# Mutating a nanobody against a Paenibacillus BIG2 domain-containing protein

The target was a BIG2 domain-containing protein from Paenibacillus, possibly a single domain of it.

Target sequence: MRNHGKKKITVGVEDTRTLRIPLKPGLSVLKCISGNAEVLECTHDRTTVSITGLRPGVTTVCVIIGANGRPAMQLVYAVRVVEQDEE

Starting nanobody, numbered sequentially along its chain: QVQLQESGGGLVQAGGSLRLSCAGSGRTSGIGAVAWFRQAPGKEREFVSSIFLFVNYTVYRDSVKGRFTIARDNAANAVYLQMNSLKPEDTAVYYCAAAEDNGEYGYWGQGTQVTVSS

The predicted pose of the binder on its target:
């Protein structure tokens, strides 16, 4: 998988990582989409995306950014979900 | 280094259908999204529909939901817009546009005219 220009993230199973999304003035996060809902899920508010690991694997999170419900751009994160064995 | 070419426009009566195609050439491997925009004379360009390729997710402007369908044709390295139940207010030049993974829509076709007569 080529990740040129993609941001890379690692998240543990059952952990949640919250990202502040770089936004130009007047824009907000409209939606986040998991590339594989068995591996991870995501939620968002206007300026952040929260990623929760579900099972080990690699997939993407697509963050759609825009104004007034109109998409203007996207950000793609490559996300690796890993086992946790320290508690 | 991405070139986009629209096709499939034309004149059709209200209630009719057209299928627009957006064929990509050049270095298309970095393209993460394709969208259709349209512009009627004297109006601002407006968003119609988009497809986000990594997650296979589609978005439609409200006025075309249920009538238009955007889809990927991997065999032709193309995206199409199926337009059904066309109305005179759908008359416009339709542009396809493409965006790289972490970018705005930076690649544009030259447009194809759609004219819907009553």
């Amino acid at each position: 998988m080529r990740n040129h220009g993609k941001k890379k993230i690692t998240v543990g199973v059952e952990d949640t990582r919250t990202l502040r999304i770089p936004l130009k003035p007047g824009l907000s996060v409209l939606k986040c989409i998991s590339g594989n809902a068995e591996v991870l899920e995501c939620t968002h508010d206007r300026t952040t995306v929260s990623i929760t690991g579900l099972r080990p694997g690699v997939t993407t999170v697509c963050v759609i950014i825009g104004a007034n419900g109109r998409p203007a751009m996207q950000l793609v994160y490559a996300v690796r979900v890993v086992e946790q064995d320290e508690e | 280094q991405v070139q986009l070419q629209e096709s499939g426009g034309g004149l059709v009566q209200a209630g009719g259908s057209l299928r627009l195609s957006c064929a990509g050439s050049g270095r298309t491997s970095g393209i993460g999204a394709v969208a259709w925009f349209r512009q009627a004379p004297g109006k601002e360009r407006e968003f119609v529909s988009s497809i986000f390729l990594f997650v296979n997710y589609t978005v439609y402007r409200d006025s075309v939901k249920g009538r238009f369908t955007i889809a990927r044709d991997n065999a032709a390295n193309a995206v199409y817009l199926q337009m059904n139940s066309l109305k005179p207010e759908d008359t416009a030049v339709y542009y396809c546009a493409a965006a790289e993974d972490n970018g705005e829509y930076g690649y544009w076709g030259q447009g194809t005219q759609v004219t819907v007569s009553s």

All structures and binding outcomes here were computed, not measured.

## 1. Phe52→Gln and Asn102→Leu

In the nanobody's CDR2, Phe52 lay against target Cys62, Ile64 and Gln74. In CDR3, Asn102 touched target Leu75 and hydrogen-bonded to the backbone of Gly5 and Val76. Mutating both reduced predicted binding. The variant could not be placed reliably, perhaps because it gave up both an aromatic ring and a hydrogen-bonding amide.

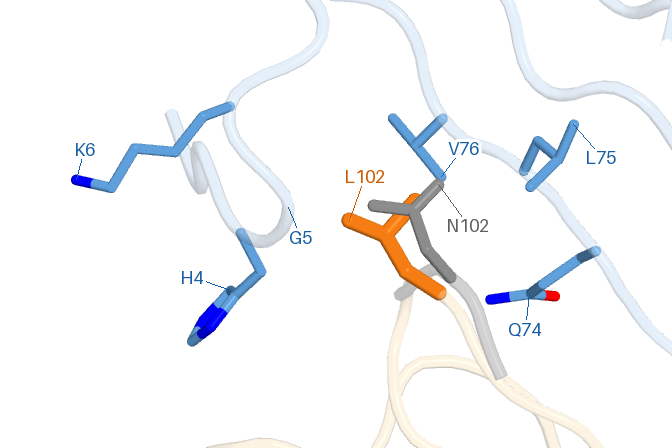
Asn102→Leu, with the old side chain gray, the new one orange and target residues, including Gly5, Leu75 and Val76, blue. These views use one predicted model apiece and draw its polar contacts as dashes; only those that persist from model to model count as bonds in the text.

## 2. Phe54→Ile

CDR2's Phe54 rested on target Lys6 and Val76. With isoleucine there, the variant far outperformed the starting design in silico and became the current lead. Ile54 met target Arg2 and Val76. Binder Ile31 gained a backbone hydrogen bond to Arg2, while binder Asp101 lost its salt bridge to Lys6. A smaller hydrophobe probably fitted this spot better.

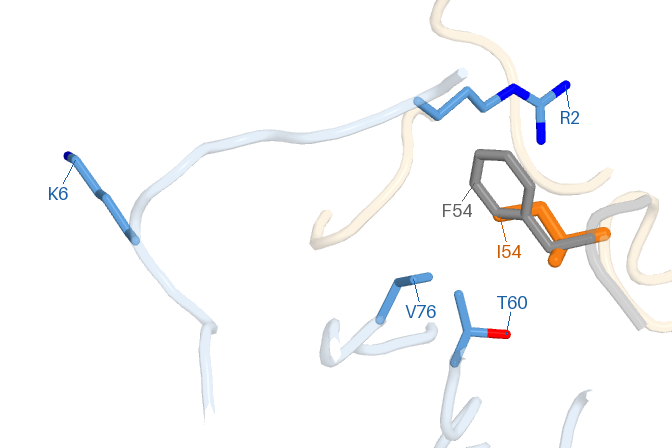
Phe54→Ile beside target Arg2, Lys6, Thr60 and Val76.

## 3. Gly103→Leu

Gly103, in CDR3, grazed target Ala72, Met73 and Gln74. The leucine variant was a poorer predicted binder than the current lead. Leu103 only brushed Met73, so it may have cost glycine's flexibility while burying little surface.

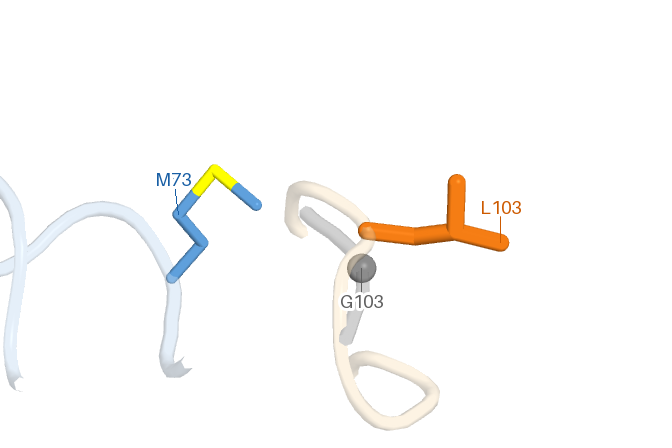
Gly103→Leu next to target Met73.

## 4. Ile54→Leu, Val55→Thr and Tyr105→Phe

Ile54 contacted target Arg2 and Val76, neighbouring Val55 met target Ile33 and Cys62, and CDR3's Tyr105 lay on target Ala72. Predicted binding improved, and all three mutations were carried forward. Leu54 now met target Thr60 and Cys62, Thr55 and Phe105 kept the earlier partners, and binder Gly32 lost a backbone hydrogen bond to target Gln74. These conservative changes may have refined the fit, though none could be credited alone.

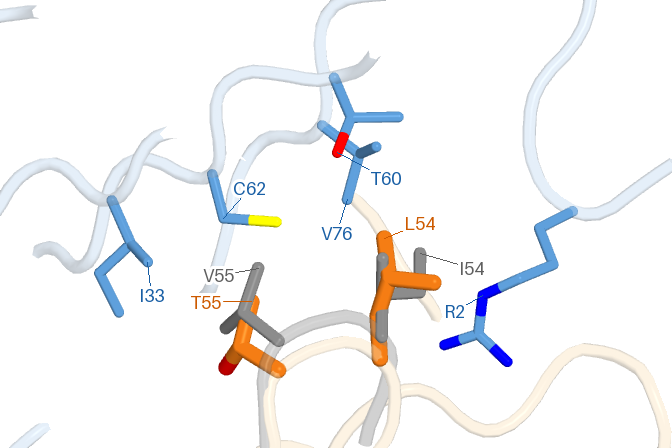
Ile54→Leu and Val55→Thr among target Ile33, Thr60, Cys62 and Val76.

## 5. Gly32→Glu

CDR1's Gly32 made only glancing contact with target Gln74. Glutamate sharply reduced predicted binding, and no dependable complex emerged. There may have been no room for a long, charged side chain, or the loop may have needed glycine's backbone freedom.

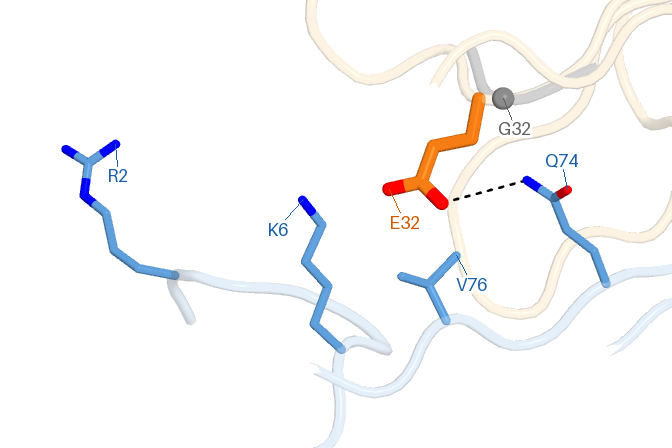
Gly32→Glu near target Arg2, Lys6, Gln74 and Val76.

## 6. Ile31→Met, Tyr57→Trp and Phe105→Val

Ile31 skimmed target Arg2, CDR2's Tyr57 covered target strand residues Lys31, Ile33 and Ile64, and Phe105 sat on target Ala72. This variant badly underperformed in silico, leaving its placement uncertain. Tryptophan might have crowded the strands, or valine fallen short of Ala72.

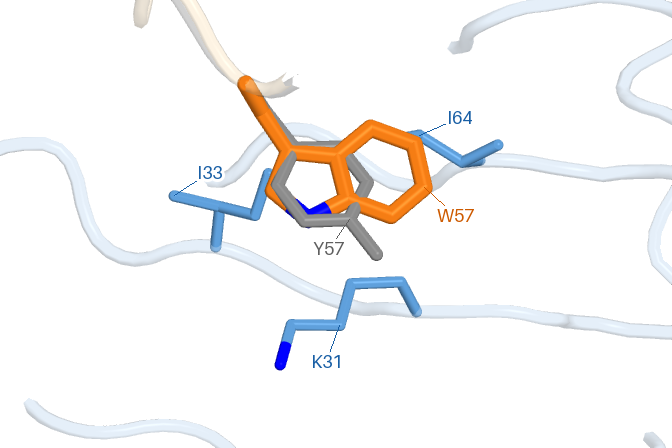
Tyr57→Trp by target Lys31, Ile33 and Ile64, with the variant laid onto the earlier design's pose.

## 7. Leu54→Gln and Asp101→Glu

Leu54 touched target Thr60 and Cys62. CDR3's Asp101 formed a salt bridge with target Arg2, hydrogen-bonded to Gln74 and leaned on Val76. Predicted binding fell with the pair of mutations. Gln54 retained only Cys62 and Glu101 only Val76, suggesting a cost from thinner packing, lost polar contacts or both.

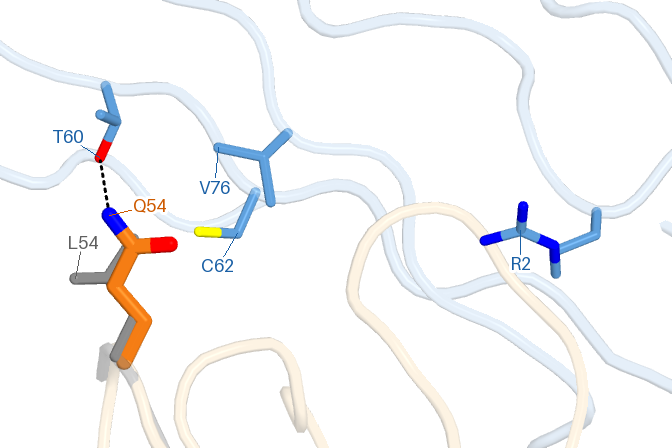
Leu54→Gln with target Arg2, Thr60, Cys62 and Val76.

## 8. Ser50→Thr, Val59→Thr and Phe105→Leu

In CDR2, Ser50 grazed target Pro71 and Val59 pressed against it, while Phe105 met target Ala72. The result was a much poorer predicted binder with no trustworthy pose. A hydroxyl against proline's nonpolar ring, or the loss of the flat ring at 105, could have been responsible.

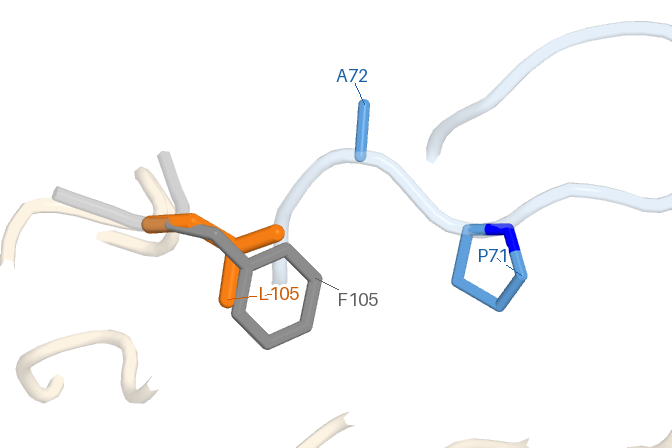
Phe105→Leu by target Pro71 and Ala72, with the variant superimposed on the earlier design's pose.

## 9. Phe52→Val and Val59→Ile

Phe52 spanned target Ile64, Pro71 and Gln74, and Val59 shared Pro71. Predicted binding dropped steeply. Val52 instead met target Cys62 and Ile59 met Ile64, while binder Leu54 and Thr55 lost Cys62 and binder Tyr57 lost Ile64. CDR3 gained contact with Pro71 and backbone hydrogen bonds to target Ala72 and Gln74, but these apparently could not offset the disturbed CDR2 packing.

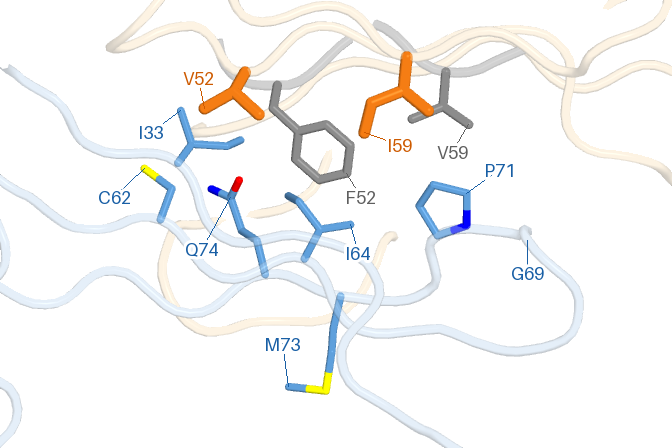
Phe52→Val and Val59→Ile amid target Cys62, Ile64, Pro71 and Gln74.

## 10. Ile31→Val, Ser50→Thr and Glu104→Leu

Ile31 and Ser50 lightly touched target Arg2 and Pro71, respectively. CDR3's Glu104 formed a salt bridge with target Lys24 and lay along Met73. In silico, the variant fell far behind the current lead. Val31 had no consistent partner, Thr50 still grazed Pro71, and Leu104 met target Ala72 and Met73. Losing the charge pair was a plausible cause, though it was not tested alone.

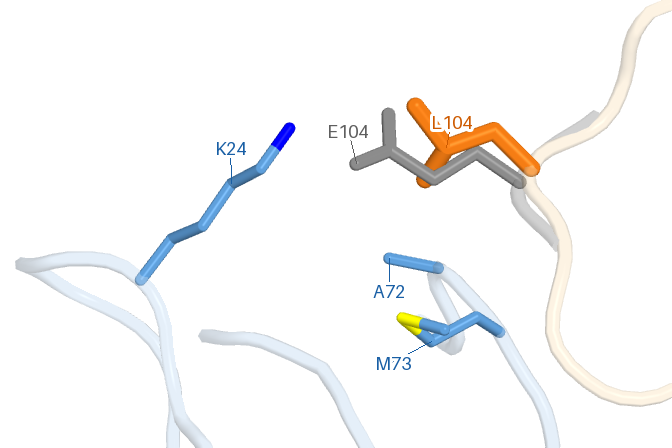
Glu104→Leu near target Lys24, Ala72 and Met73.

## 11. Leu54→Gln, Asn56→Gly and Phe105→Tyr

Leu54 contacted target Thr60 and Cys62, CDR2's Asn56 had no lasting partner, and Phe105 rested on target Ala72. Predicted binding was greatly reduced. The nanobody shifted, leaving Gln54 just brushing Thr60 and both Gly56 and Tyr105 disengaged. Binder Phe47 lost target Arg70, and binder Phe52 traded Pro71 for Cys62. Added polarity at two hydrophobic contacts may have unsettled the interface.

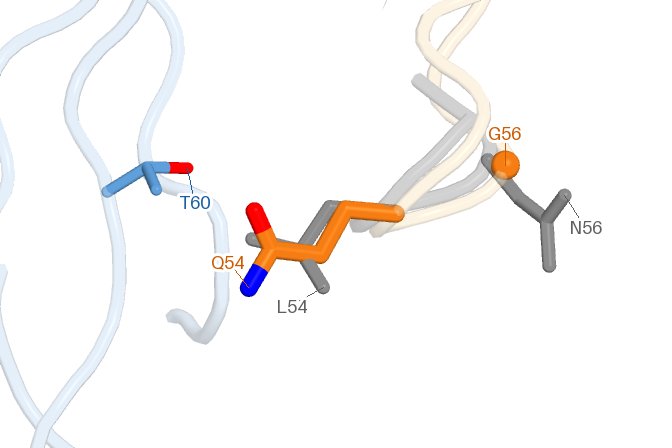
Leu54→Gln and Asn56→Gly near target Thr60, with the old binder laid onto the new pose.

## 12. Phe52→Met, Leu54→Val and Glu104→Asn

Phe52 lay on target Ile64, Pro71 and Gln74, Leu54 on target Thr60 and Cys62, and Glu104 engaged target Lys24 and Met73. Together, the mutations made a far poorer predicted binder whose position could not be settled. Losing the ring and the negative charge probably hurt, as variants 9 and 10 also suggested.

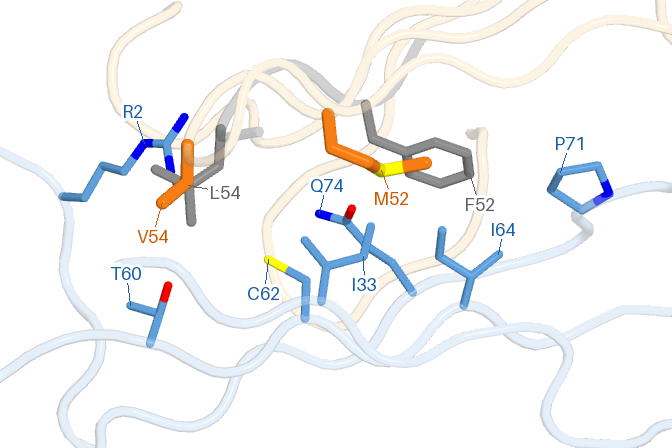
Phe52→Met and Leu54→Val beside target Thr60, Cys62, Ile64 and Pro71.

## 13. Asp101→Ile and Gly103→Leu

Asp101 made polar contacts with target Arg2 and Gln74 and touched Val76, while Gly103 skimmed target Ala72, Met73 and Gln74. The variant outperformed the current lead in silico and replaced it. Ile101 kept only Val76, Leu103 made the same faint contacts as glycine, and binder Leu54 moved from target Thr60 to Val76. Hydrophobic packing around Val76 may have outweighed the lost polar bonds. Gly103→Leu alone had reduced predicted binding, which pointed toward Ile101, although that test used an earlier lead.

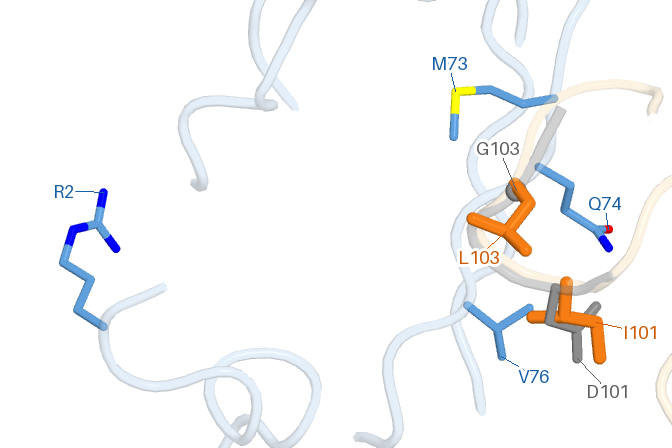
Asp101→Ile and Gly103→Leu with target Arg2, Met73, Gln74 and Val76.

## 14. Phe105→His

In the current lead, Phe105 lay against target Ala72, and their backbones shared a hydrogen bond. Histidine cut predicted binding severely. The pose moved, His105 only grazed target Pro71 and Ala72, and binder Leu54 lost target Val76. The smaller, more polar ring probably anchored this end of CDR3 less well.

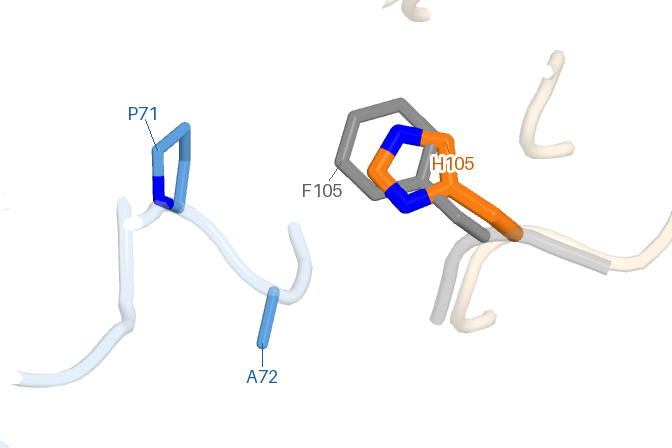
Phe105→His next to target Pro71 and Ala72.

## 15. Asn102→Leu and Phe105→Tyr

Asn102 touched target Lys7 and Leu75 and hydrogen-bonded to the backbone of Gln74 and Val76, while Phe105 held target Ala72. This variant was a much poorer predicted binder and yielded no reliable complex. Leucine's side chain cannot hydrogen-bond, a likely liability here and in variant 1, but tyrosine may also have contributed.

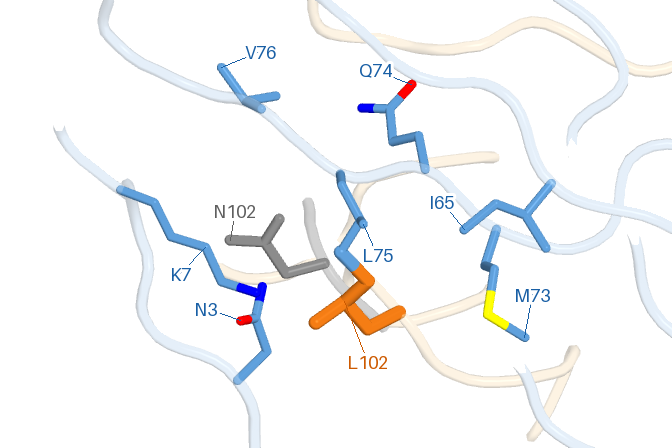
Asn102→Leu among target Lys7, Gln74, Leu75 and Val76.

## 16. Leu54→Tyr, Asn102→Ser and Leu103→Phe

Leu54 met target Cys62 and Val76, Asn102 engaged target Lys7 and Gln74 through Val76, and Leu103 brushed target Ala72 through Gln74. The combination underperformed in silico. Tyr54 added target Lys6, Phe103 stayed peripheral, and binder Gly32 regained its bond to Gln74. Ser102 bonded to the backbone of target Gly5 and Gln74 but lost Lys7, Leu75 and Val76, which may have outweighed the gains.

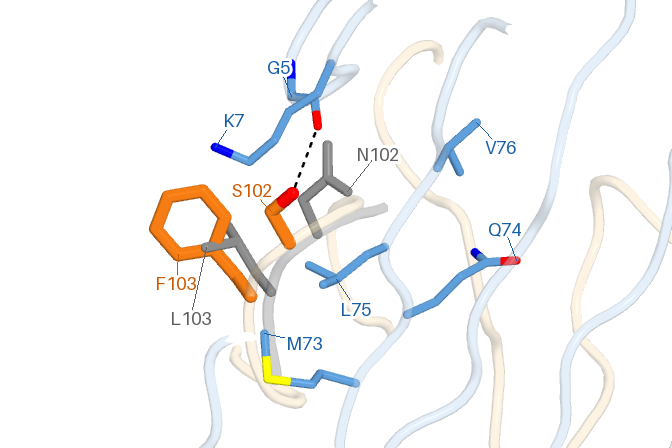
Asn102→Ser and Leu103→Phe near target Gly5, Lys7, Met73 and Leu75.

## 17. Ile101→Asp and Phe105→Tyr

Ile101 rested on target Val76, and Phe105 on target Ala72. Restoring both starting residues greatly reduced predicted binding. Asp101 kept Val76 and hydrogen-bonded to target Gln74, but recovered no salt bridge. Tyr105 lost the backbone bond and scarcely reached Ala72, and binder Thr55 lost target Ile33. Polar groups probably suited these nonpolar patches less well, though their separate effects were unresolved.

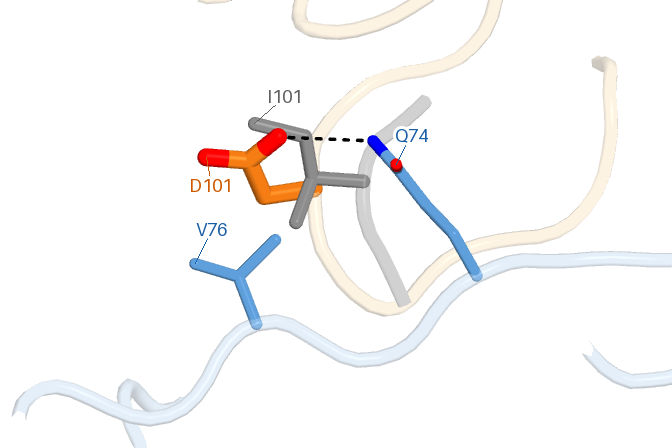
Ile101→Asp beside target Gln74 and Val76.

## What this target wants from a binder

Variant 13 was the best overall, a far better predicted binder than the start, with a confidently modelled interface. It carried Phe54→Leu, Val55→Thr, Asp101→Ile, Gly103→Leu and Tyr105→Phe.

Final sequence: QVQLQESGGGLVQAGGSLRLSCAGSGRTSGIGAVAWFRQAPGKEREFVSSIFLLTNYTVYRDSVKGRFTIARDNAANAVYLQMNSLKPEDTAVYYCAAAEINLEFGYWGQGTQVTVSS

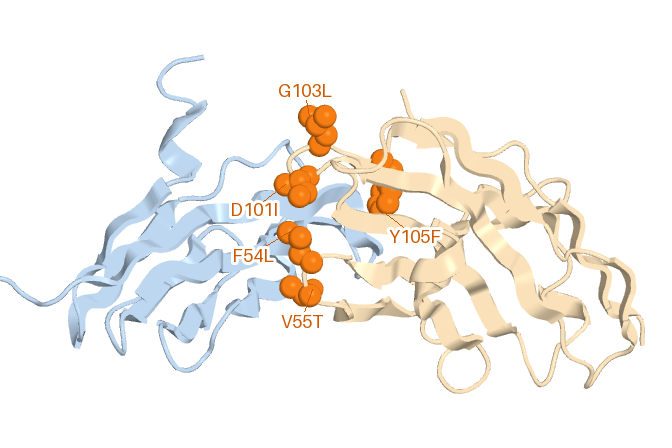
The final complex, with the target pale blue, the binder pale orange and side chains that differ from the start as orange spheres.

The predictions favored largely hydrophobic coverage of the target's strands. Binder Phe52, Tyr57, Val59 and framework Phe47 covered the patch around target Ile33, Ile64 and Pro71, with small Thr55 alongside. Medium aliphatic side chains at binder positions 54 and 101 suited target Val76, and phenylalanine at 105 suited target Ala72. Every lead also kept two polar anchors: binder Asn102 against the target backbone and binder Glu104 against target Lys24.

The predictions disfavored glutamate at binder position 32 and histidine at 105 most clearly. Evidence from combined mutations also argued against removing the ring at 52, enlarging 57, making 54 or 59 polar, restoring tyrosine at 105, or giving up either polar anchor.